# Fitting an antibody Fv to HicB

The surface this antibody covers on HicB, a bacterial protein annotated as a pilus assembly protein, combines an acidic turn, adjoining strands, an aromatic loop and the edges of nearby helices.

Target sequence: MKPEDRYHRFVRWSDEDQCYIGYCPDLYFGGTCHGEQEEATYAELCSIVRDEIAHRLAKGEVLPKPAVRATRDLDFAAA

Starting Fv: VH: QVQLQQSDAELVKPGASVKISCKASGYEFRMNWDHWAKQKPEQGLEWIGYINSDKGKAKYNEKFKGKATLTADKSSSTAYMQLNSLTSEDSAVYFCKREQGDHWGQGTTLTVSS VL: DIQMTQSPASLSVSVGETVTITCRASENIDDELAWYQQKQGKSPQLLVYAASKLVDGVPSRFSGSGSGTQYSLKINSLQSEDFGSYYCQHYLSSPETFGGGTRLEIK

Co-folded model of the target and the binder:
Amino acid sequence: MKPEDRYHRFVRWSDEDQCYIGYCPDLYFGGTCHGEQEEATYAELCSIVRDEIAHRLAKGEVLPKPAVRATRDLDFAAA
Amino acid sequence: QVQLQQSDAELVKPGASVKISCKASGYEFRMNWDHWAKQKPEQGLEWIGYINSDKGKAKYNEKFKGKATLTADKSSSTAYMQLNSLTSEDSAVYFCKREQGDHWGQGTTLTVSS
Amino acid sequence: DIQMTQSPASLSVSVGETVTITCRASENIDDELAWYQQKQGKSPQLLVYAASKLVDGVPSRFSGSGSGTQYSLKINSLQSEDFGSYYCQHYLSSPETFGGGTRLEIK
Repeated sequence: MKPEDRYHRFVRWSDEDQCYIGYCPDLYFGGTCHGEQEEATYAELCSIVRDEIAHRLAKGEVLPKPAVRATRDLDFAAA
Repeated sequence: QVQLQQSDAELVKPGASVKISCKASGYEFRMNWDHWAKQKPEQGLEWIGYINSDKGKAKYNEKFKGKATLTADKSSSTAYMQLNSLTSEDSAVYFCKREQGDHWGQGTTLTVSS
Repeated sequence: DIQMTQSPASLSVSVGETVTITCRASENIDDELAWYQQKQGKSPQLLVYAASKLVDGVPSRFSGSGSGTQYSLKINSLQSEDFGSYYCQHYLSSPETFGGGTRLEIK
């Protein structure tokens, strides 16, 4: 299991921005990336998260304990 | 490690325009959404709007439409806010903030005096 | 537009006391709520986001709670460096309104 596998990541459509926006709440406040295609946006989000983890580990930082795990009870807002 | 550097304080006359810059630097920079806020002395923060640097599209608080114009230059990692038709009510500290992380610029003080 | 009503507007308290600051949103904001601390003459600094997630490096005496339209920031065992202004903000949808602020002063 890779370090990033424990951090919940998701992509959500934004009517305001007319695009998909990628999020990783355990690591970032707010949106991290965007795109016109859901799957491509998720791939970019995963790349950003991997790079963040690599950067923190290279600096000797302790990774945050994941508070949002991949579970069925995650509270995604209804539309 | 990401740092936002805003342009220096401005002293200007009523009716003038000013353009405030916000330059980002750091080990890895993705400038997707740059937000701006206004704070008058001993008053709260007011959200002005954001710009998406990739799309060049801005969204504004209705109160600031016509007053503020947000632009960005992705190649220089710099966002800009232009304030037009300045009055004493525009005297404030203006902050930029990057959405991805909590990185605020140091603030730019604008003084509009006759 | 979502209105954020923050209370109290000011507090005068002593070191060691416990403080609670509240924000009420005019509609459900689904935990998209942040808390900032601002020292005089400085930029705001994020303490809490997603209603309850404490930013790395922020002392554990700070905690956020709430859901829906009602949210709180609690400071246990107040320290001298905690004096300043506090703001809530809803975010991730426009307009990203701030609360009116709470000035926390030493008694």

None of these binders has been made or assayed, so every structure and binding effect is a prediction. Residues marked HC (heavy chain) or LC (light chain) are the binder's, and all others are the target's. Numbering runs sequentially along each chain. Each design is built on, and compared with, the best design so far.

## HC Trp33 to Gln, LC Asp30 to Leu, LC Tyr49 to Leu

Are these substitutions harmful or helpful?

Prediction: Very harmful, apparently. No reliable pose emerges. HC Trp33 in CDR-H1 had covered Ile21, Gly31, Cys33 and His34, and framework LC Tyr49 had rested against Tyr28 and Phe29. Removing both rings plausibly costs too much packing. LC Asp30 had no stable contact.

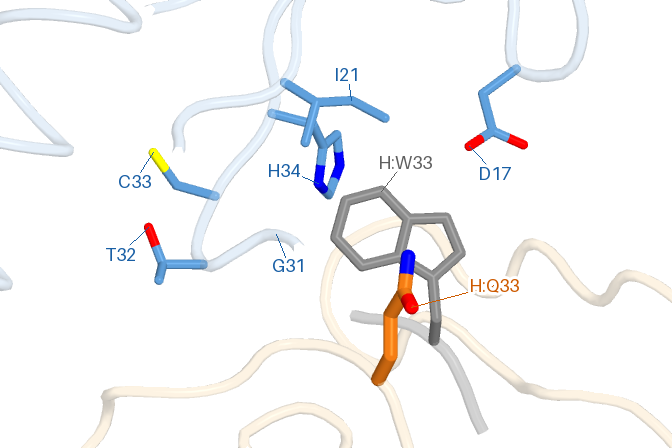
HC Trp33 to Gln near Asp17, Ile21 and His34, with the old side chain gray, the new one orange and target residues blue. Each close-up shows one of several predicted models, with close polar atoms joined by dashes; the text follows the consensus of the predictions, so the two can differ.

## HC Met31 to Leu, LC Tyr91 to Trp, LC Glu96 to Arg

Should this combination be avoided?

Prediction: No, it boosts binding and becomes the best design so far. In CDR-L3, LC Arg96 forms a salt bridge with Glu16, which the like-charged glutamate could not, making it the likeliest contributor. LC Trp91 keeps the contact with Phe29, while HC Leu31, like the methionine, finds no steady partner.

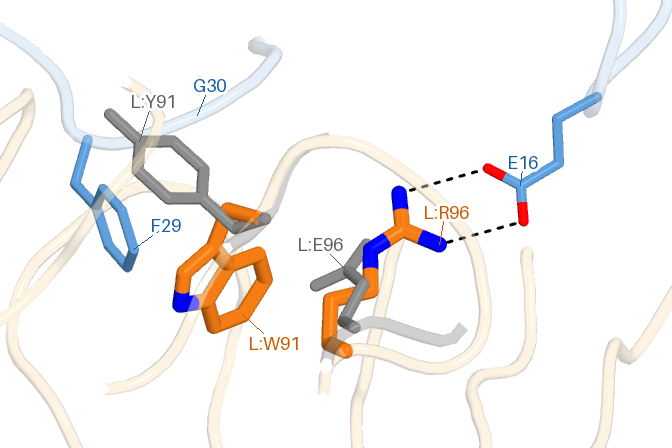
LC Tyr91 to Trp and LC Glu96 to Arg, near Glu16 and Phe29.

## HC Gly101 to Glu, LC Trp91 to Tyr, LC Arg96 to Glu

Is the binder improved by these changes?

Prediction: It appears not; binding worsens. LC Tyr91 still meets Phe29, but the LC 96 bridge to Glu16 disappears, a plausible cause. In CDR-H3, HC Glu101 gains nothing where glycine had grazed Phe29.

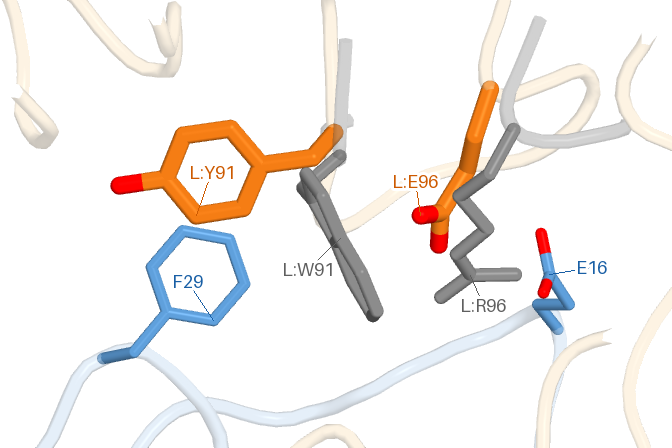
LC Trp91 to Tyr and LC Arg96 to Glu, near Glu16 and Phe29.

## HC Tyr27 to Ser, LC Ser94 to His, LC Arg96 to His

How is binding affected here?

Prediction: Very negatively, and the pose becomes uncertain. LC Ser94 had hydrogen-bonded to Glu16 alongside the LC Arg96 bridge. Histidine is bulkier than serine and mostly uncharged, so it may replace neither. HC Tyr27 had leaned on His55.

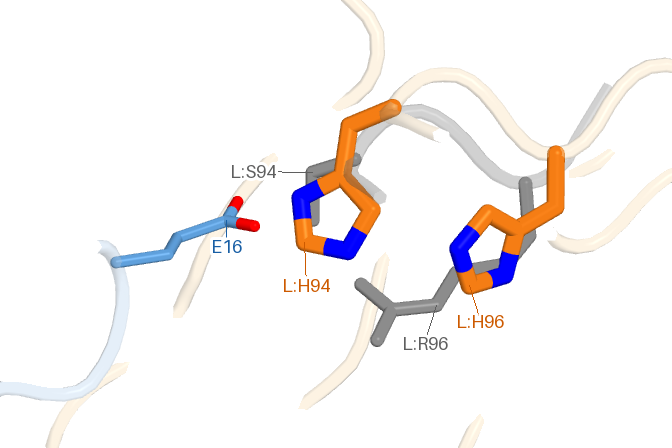
LC Ser94 to His and LC Arg96 to His, beside Glu16.

## HC Trp33 to Arg, HC Lys55 to Arg, HC Lys57 to Val

Is this heavy-chain trio worth it?

Prediction: Probably, yes. A large gain in binding makes this the best design so far. HC Arg33 bridges both Glu16 and Asp17 and hydrogen-bonds to Ser14, while HC Leu31 takes over the tryptophan's packing on Ile21 and Gly31. In CDR-H2, HC Arg55 retains lysine's bridge to Glu36 and adds Cys19 and the Gln18 backbone. HC Val57 touches Asp17, where lysine had no steady contact. Arginine's broad, charged tip seems well suited here, though the three substitutions share the credit.

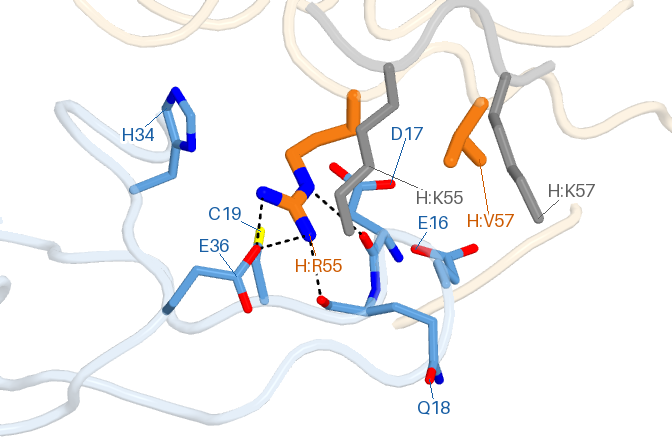
HC Lys55 to Arg and HC Lys57 to Val near Asp17, Gln18 and Glu36, with the old binder laid onto the new pose.

## HC Arg55 to Gly, HC Lys97 to Leu, LC Glu32 to Gln

Does this set harm or help?

Prediction: It apparently does great harm, and the pose shifts. HC 55 loses its partners, including Glu36; HC 97 leaves Phe29; and LC 32 in CDR-L1 gives up its bridge to Arg12. Neutralizing these residues probably loosens several anchors at once.

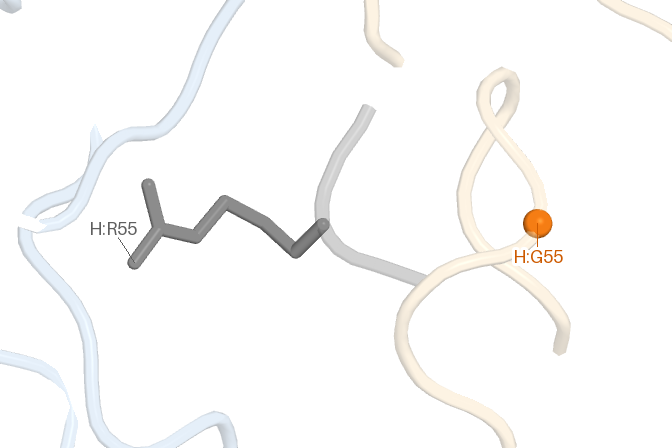
HC Arg55 to Gly, with the old binder laid onto the new pose and no target residue near enough to draw.

## HC Val57 to Asp, LC Tyr49 to Phe, LC Arg96 to Lys

Should these swaps be avoided?

Prediction: Yes, binding drops sharply, with no trustworthy pose. HC Asp57 puts negative charge where valine touched Asp17, inviting repulsion. LC Phe49 lacks the hydroxyl that bonded to the Pro25 backbone. LC Lys96 stays positive, but whether it could still bridge Glu16 is unclear.

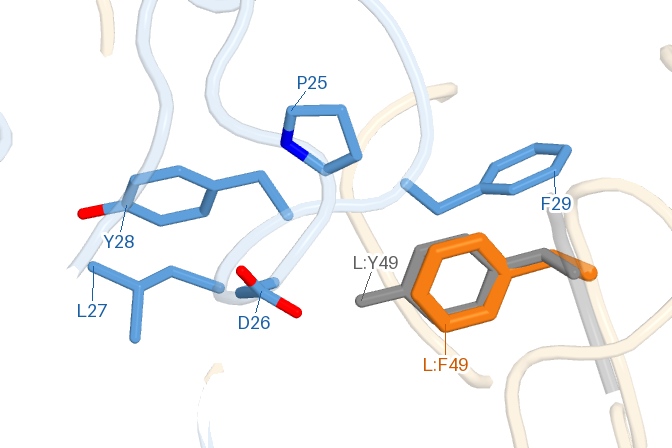
LC Tyr49 to Phe, beside Pro25, Tyr28 and Phe29.

## HC Arg30 to Ser, HC Arg33 to Asn, HC Asn52 to Met

Do these substitutions improve the binder?

Prediction: It appears not; binding weakens. HC Ser30 holds Glu44 by a hydrogen bond instead of a salt bridge, and HC Asn33 only brushes Asp17. HC Met52 packs against Asp17 and His34 but loses the hydrogen bond to Asp17. Neutral side chains seem poorer partners for these acids.

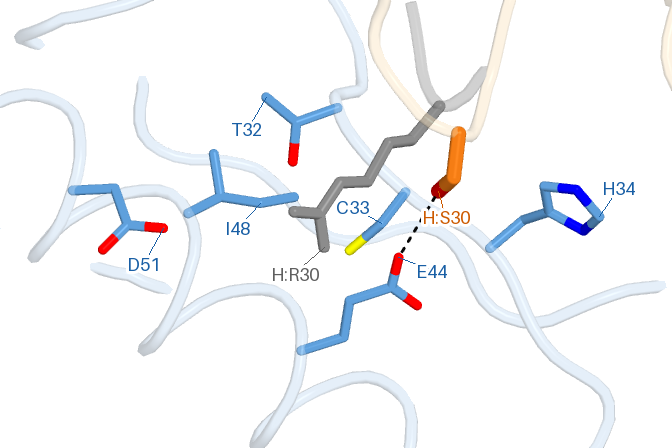
HC Arg30 to Ser, near Cys33, Glu44 and Ile48.

## LC Asp30 to Asn, LC Lys53 to Val, LC Ser93 to Lys

How do these light-chain changes affect binding?

Prediction: They don't, really, and they are not kept. LC 30 and LC 93 had only glancing contacts, and LC Lys93 still just skims Glu16. In CDR-L2, LC Val53 loses lysine's hydrogen bond to the Asp26 backbone, which appears dispensable.

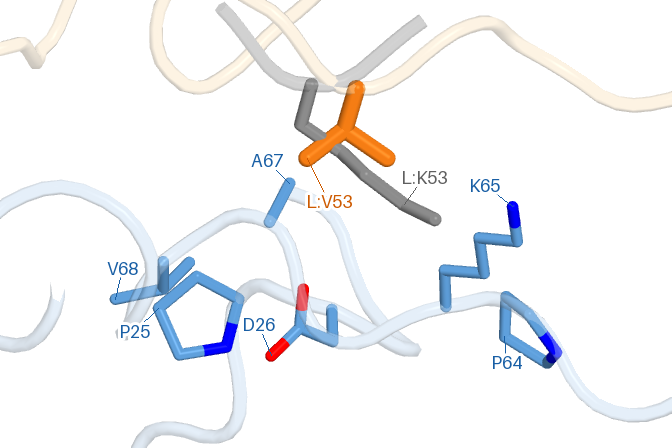
LC Lys53 to Val, near Pro25, Asp26 and Val68.

## HC Leu31 to Phe, LC Ala34 to Val, LC Tyr49 to Asp

Are these replacements worth making?

Prediction: Probably not; binding is expected to fall. HC Phe31 keeps leucine's partners and LC Val34 gains packing on Phe29, but LC Asp49 loses Pro25 and Tyr28. A short acid likely covers this loop poorly. HC Arg30 also sheds some packing.

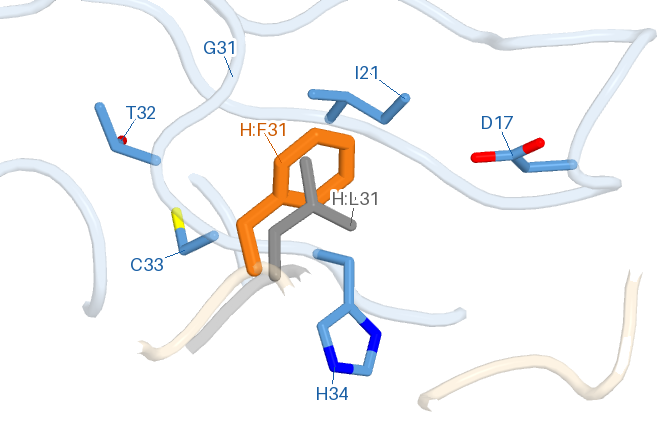
HC Leu31 to Phe, near Ile21, Gly31 and His34.

## HC Arg30 to Ser, HC Arg33 to Ala, LC Tyr49 to Asn

Is this combination harmful or helpful?

Prediction: Strongly harmful, it seems. Both CDR-H1 arginines go, along with their bridges to Glu44, Glu16 and Asp17. LC Asn49 preserves the Pro25 hydrogen bond but no longer covers Tyr28. Lost charge pairing and reduced packing could both contribute.

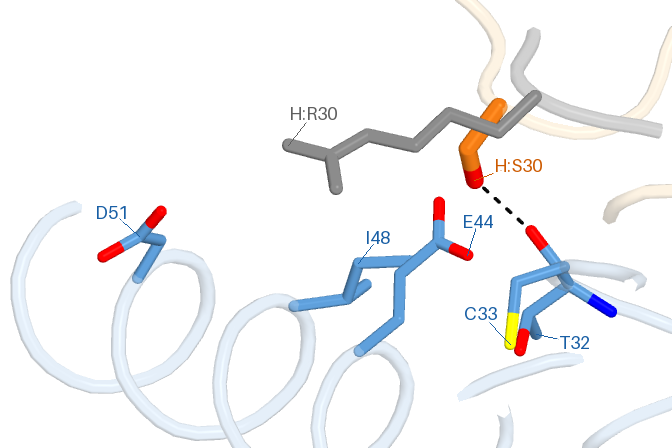
HC Arg30 to Ser, near Thr32, Glu44 and Ile48.

## HC Tyr50 to Leu, HC Glu99 to Tyr, LC Arg96 to Tyr

Should this set be avoided?

Prediction: Yes, binding falls steeply, and the model finds no dependable pose. HC Tyr50 had hydrogen-bonded to Asp17 and LC Arg96 had bridged Glu16; neither replacement can do the same job. A tyrosine ring may also crowd Gly30 and Gly31, where HC Glu99 lay against the backbone.

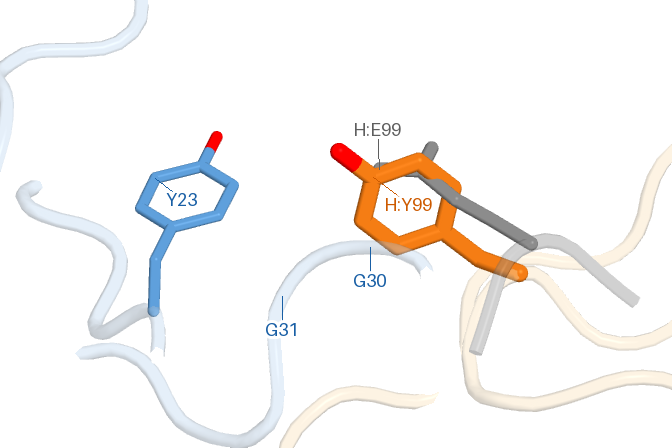
HC Glu99 to Tyr, near Tyr23, Gly30 and Gly31.

## HC Glu28 to Thr, HC Gly101 to Ala, LC Trp91 to Tyr

Is the binder improved by this trio?

Prediction: It appears so, and this becomes the best design so far. The contacts do not explain the gain. HC Thr28 and HC Ala101 have no steady partners, LC Tyr91 packs against Phe29 as tryptophan did, and HC Arg33 loses its bond to Ser14.

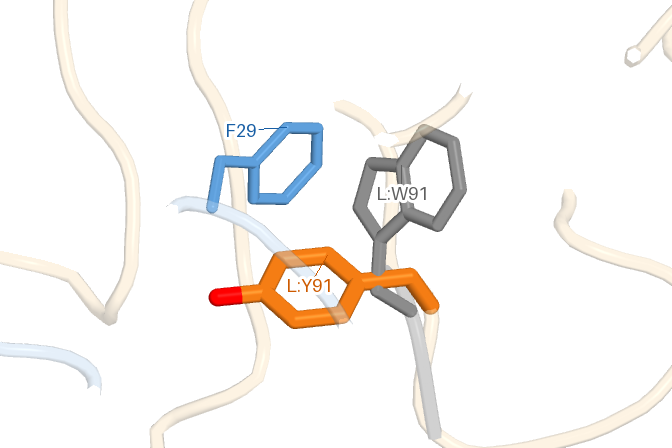
LC Trp91 to Tyr, beside Phe29.

## HC Tyr50 to Glu, LC Glu32 to Asp, LC Tyr49 to Phe

What happens to binding?

Prediction: It suffers badly. HC Glu50 brings negative charge close to Glu16 and Asp17, and HC Arg33 loses its Glu16 bridge, suggesting repulsion. LC Asp32 keeps Arg72 but trades Arg12 for Arg69. LC Phe49 still packs on the loop, without the Pro25 hydrogen bond.

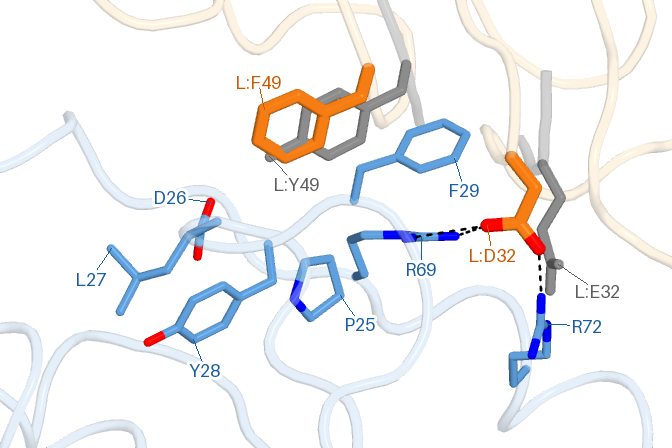
LC Tyr49 to Phe and LC Glu32 to Asp, near Pro25, Phe29, Arg69 and Arg72.

## HC Arg55 to Gly, HC Val57 to Thr, LC Tyr91 to Leu

Are these smaller side chains or similar shapes worth it?

Prediction: Probably not; a large loss of binding is expected. HC Thr57 and LC Leu91 still touch Asp17 and Phe29, respectively. HC Gly55, however, abandons Gln18, Cys19 and Glu36, making it the leading suspect.

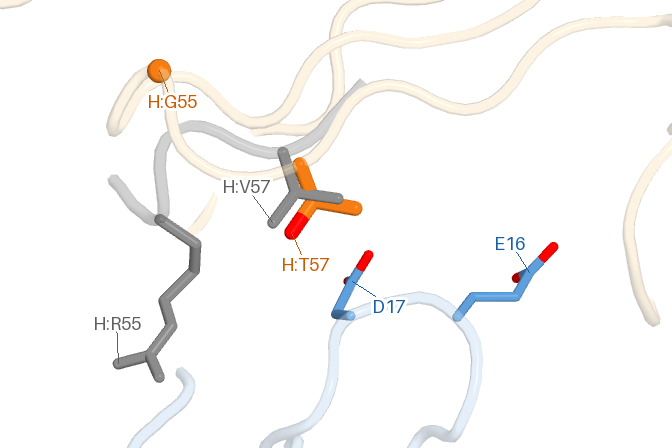
HC Arg55 to Gly and HC Val57 to Thr near Glu16 and Asp17, with the old binder laid onto the new pose.

## HC Val57 to Ile, LC Asp31 to Asn, LC Lys53 to Ile

Do these changes harm or help?

Prediction: Neither, apparently, so they are set aside. HC Ile57 meets Asp17 as valine did, and LC 31 remains without a steady contact. LC Ile53 keeps Val68 and exchanges Asp26 for Pro25, again suggesting that this position needs no charge.

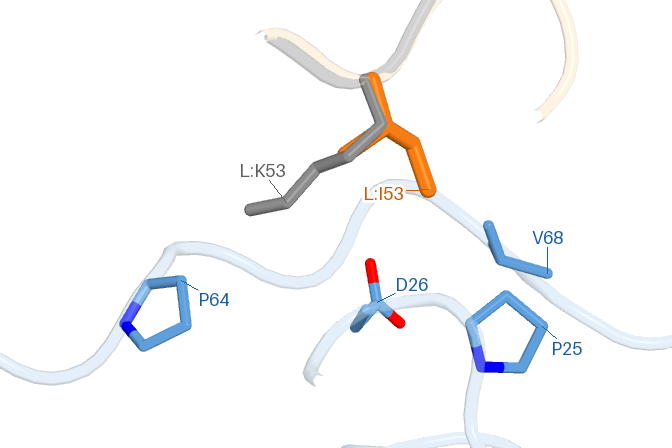
LC Lys53 to Ile, near Pro25, Asp26 and Val68.

## HC Leu31 to Ser, HC Val57 to Leu, LC Tyr49 to Phe

Should these substitutions be avoided?

Prediction: Yes, binding drops greatly. HC Ser31 retains only Cys33, uncovering Ile21, Gly31 and His34, and LC Phe49 loses Pro25. HC Leu57 still touches Asp17, so the other two substitutions are likelier causes.

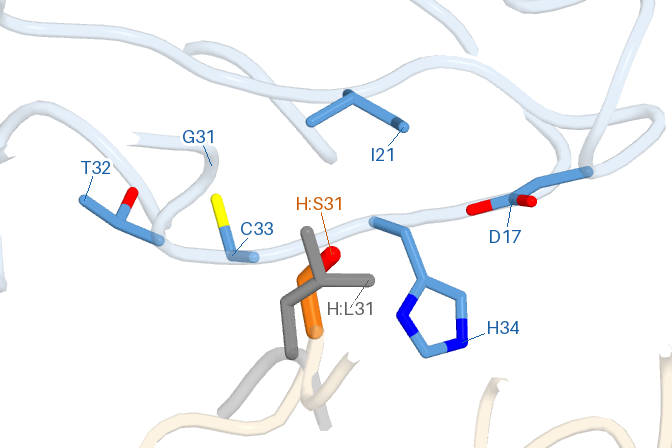
HC Leu31 to Ser, near Ile21, Cys33 and His34.

## HC Tyr50 to Lys, HC Glu99 to Ser, LC Arg96 to Asn

Does this combination improve the binder?

Prediction: It appears not; binding is far weaker. HC Lys50 gains a bridge to Glu16 but lacks tyrosine's hold on Asp17, while both HC Arg33 and LC 96 lose their Glu16 bridges. HC Ser99 also lets go of Gly30 and Gly31. One new charge pair seems too little to compensate.

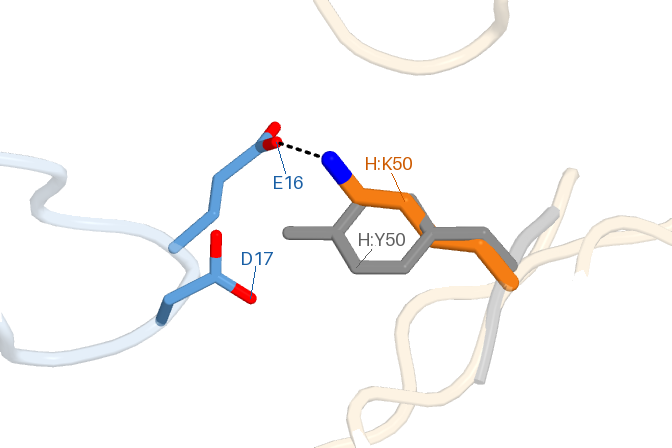
HC Tyr50 to Lys, beside Glu16 and Asp17.

## The resulting design

The best design overall differs from the start by HC Thr28, HC Leu31, HC Arg33, HC Arg55, HC Val57, HC Ala101 and LC Arg96. It is predicted to bind far better, with a confidently modelled interface.

Final Fv: VH: QVQLQQSDAELVKPGASVKISCKASGYTFRLNRDHWAKQKPEQGLEWIGYINSDRGVAKYNEKFKGKATLTADKSSSTAYMQLNSLTSEDSAVYFCKREQADHWGQGTTLTVSS VL: DIQMTQSPASLSVSVGETVTITCRASENIDDELAWYQQKQGKSPQLLVYAASKLVDGVPSRFSGSGSGTQYSLKINSLQSEDFGSYYCQHYLSSPRTFGGGTRLEIK

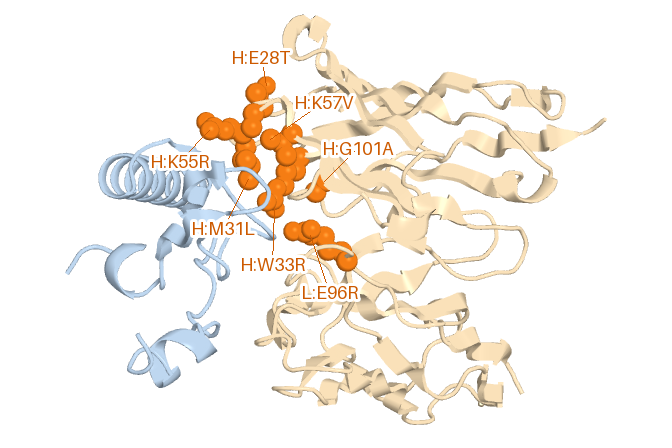
The whole final complex, with the target pale blue, the binder pale orange and side chains that differ from the start as orange spheres.

## What HicB wants from a binder

Because substitutions came in groups, these preferences are inferences. The predictions favor arginine facing the target's acids: HC 33 at Glu16 and Asp17, LC 96 at Glu16, HC 55 at Glu36 and HC 30 at Glu44. HC Tyr50 and LC Ser94 add hydrogen bonds at the acidic turn, with valine or isoleucine at HC 57 beside it. The target's arginines, Arg12 and Arg72, pair with LC Glu32.

The predictions also favor leucine at HC 31 over Ile21, HC Glu99 against the Gly31 backbone, and tyrosine or tryptophan at LC 91 on Phe29. LC 49 appears to need tyrosine, which offers both a ring for Tyr28 and Phe29 and a hydroxyl for Pro25. LC 53 is more forgiving.

They disfavor acids near Glu16 and Asp17, trading the bridging arginines for neutral residues, shrinking HC Leu31, and replacing HC Tyr50 or LC Tyr49.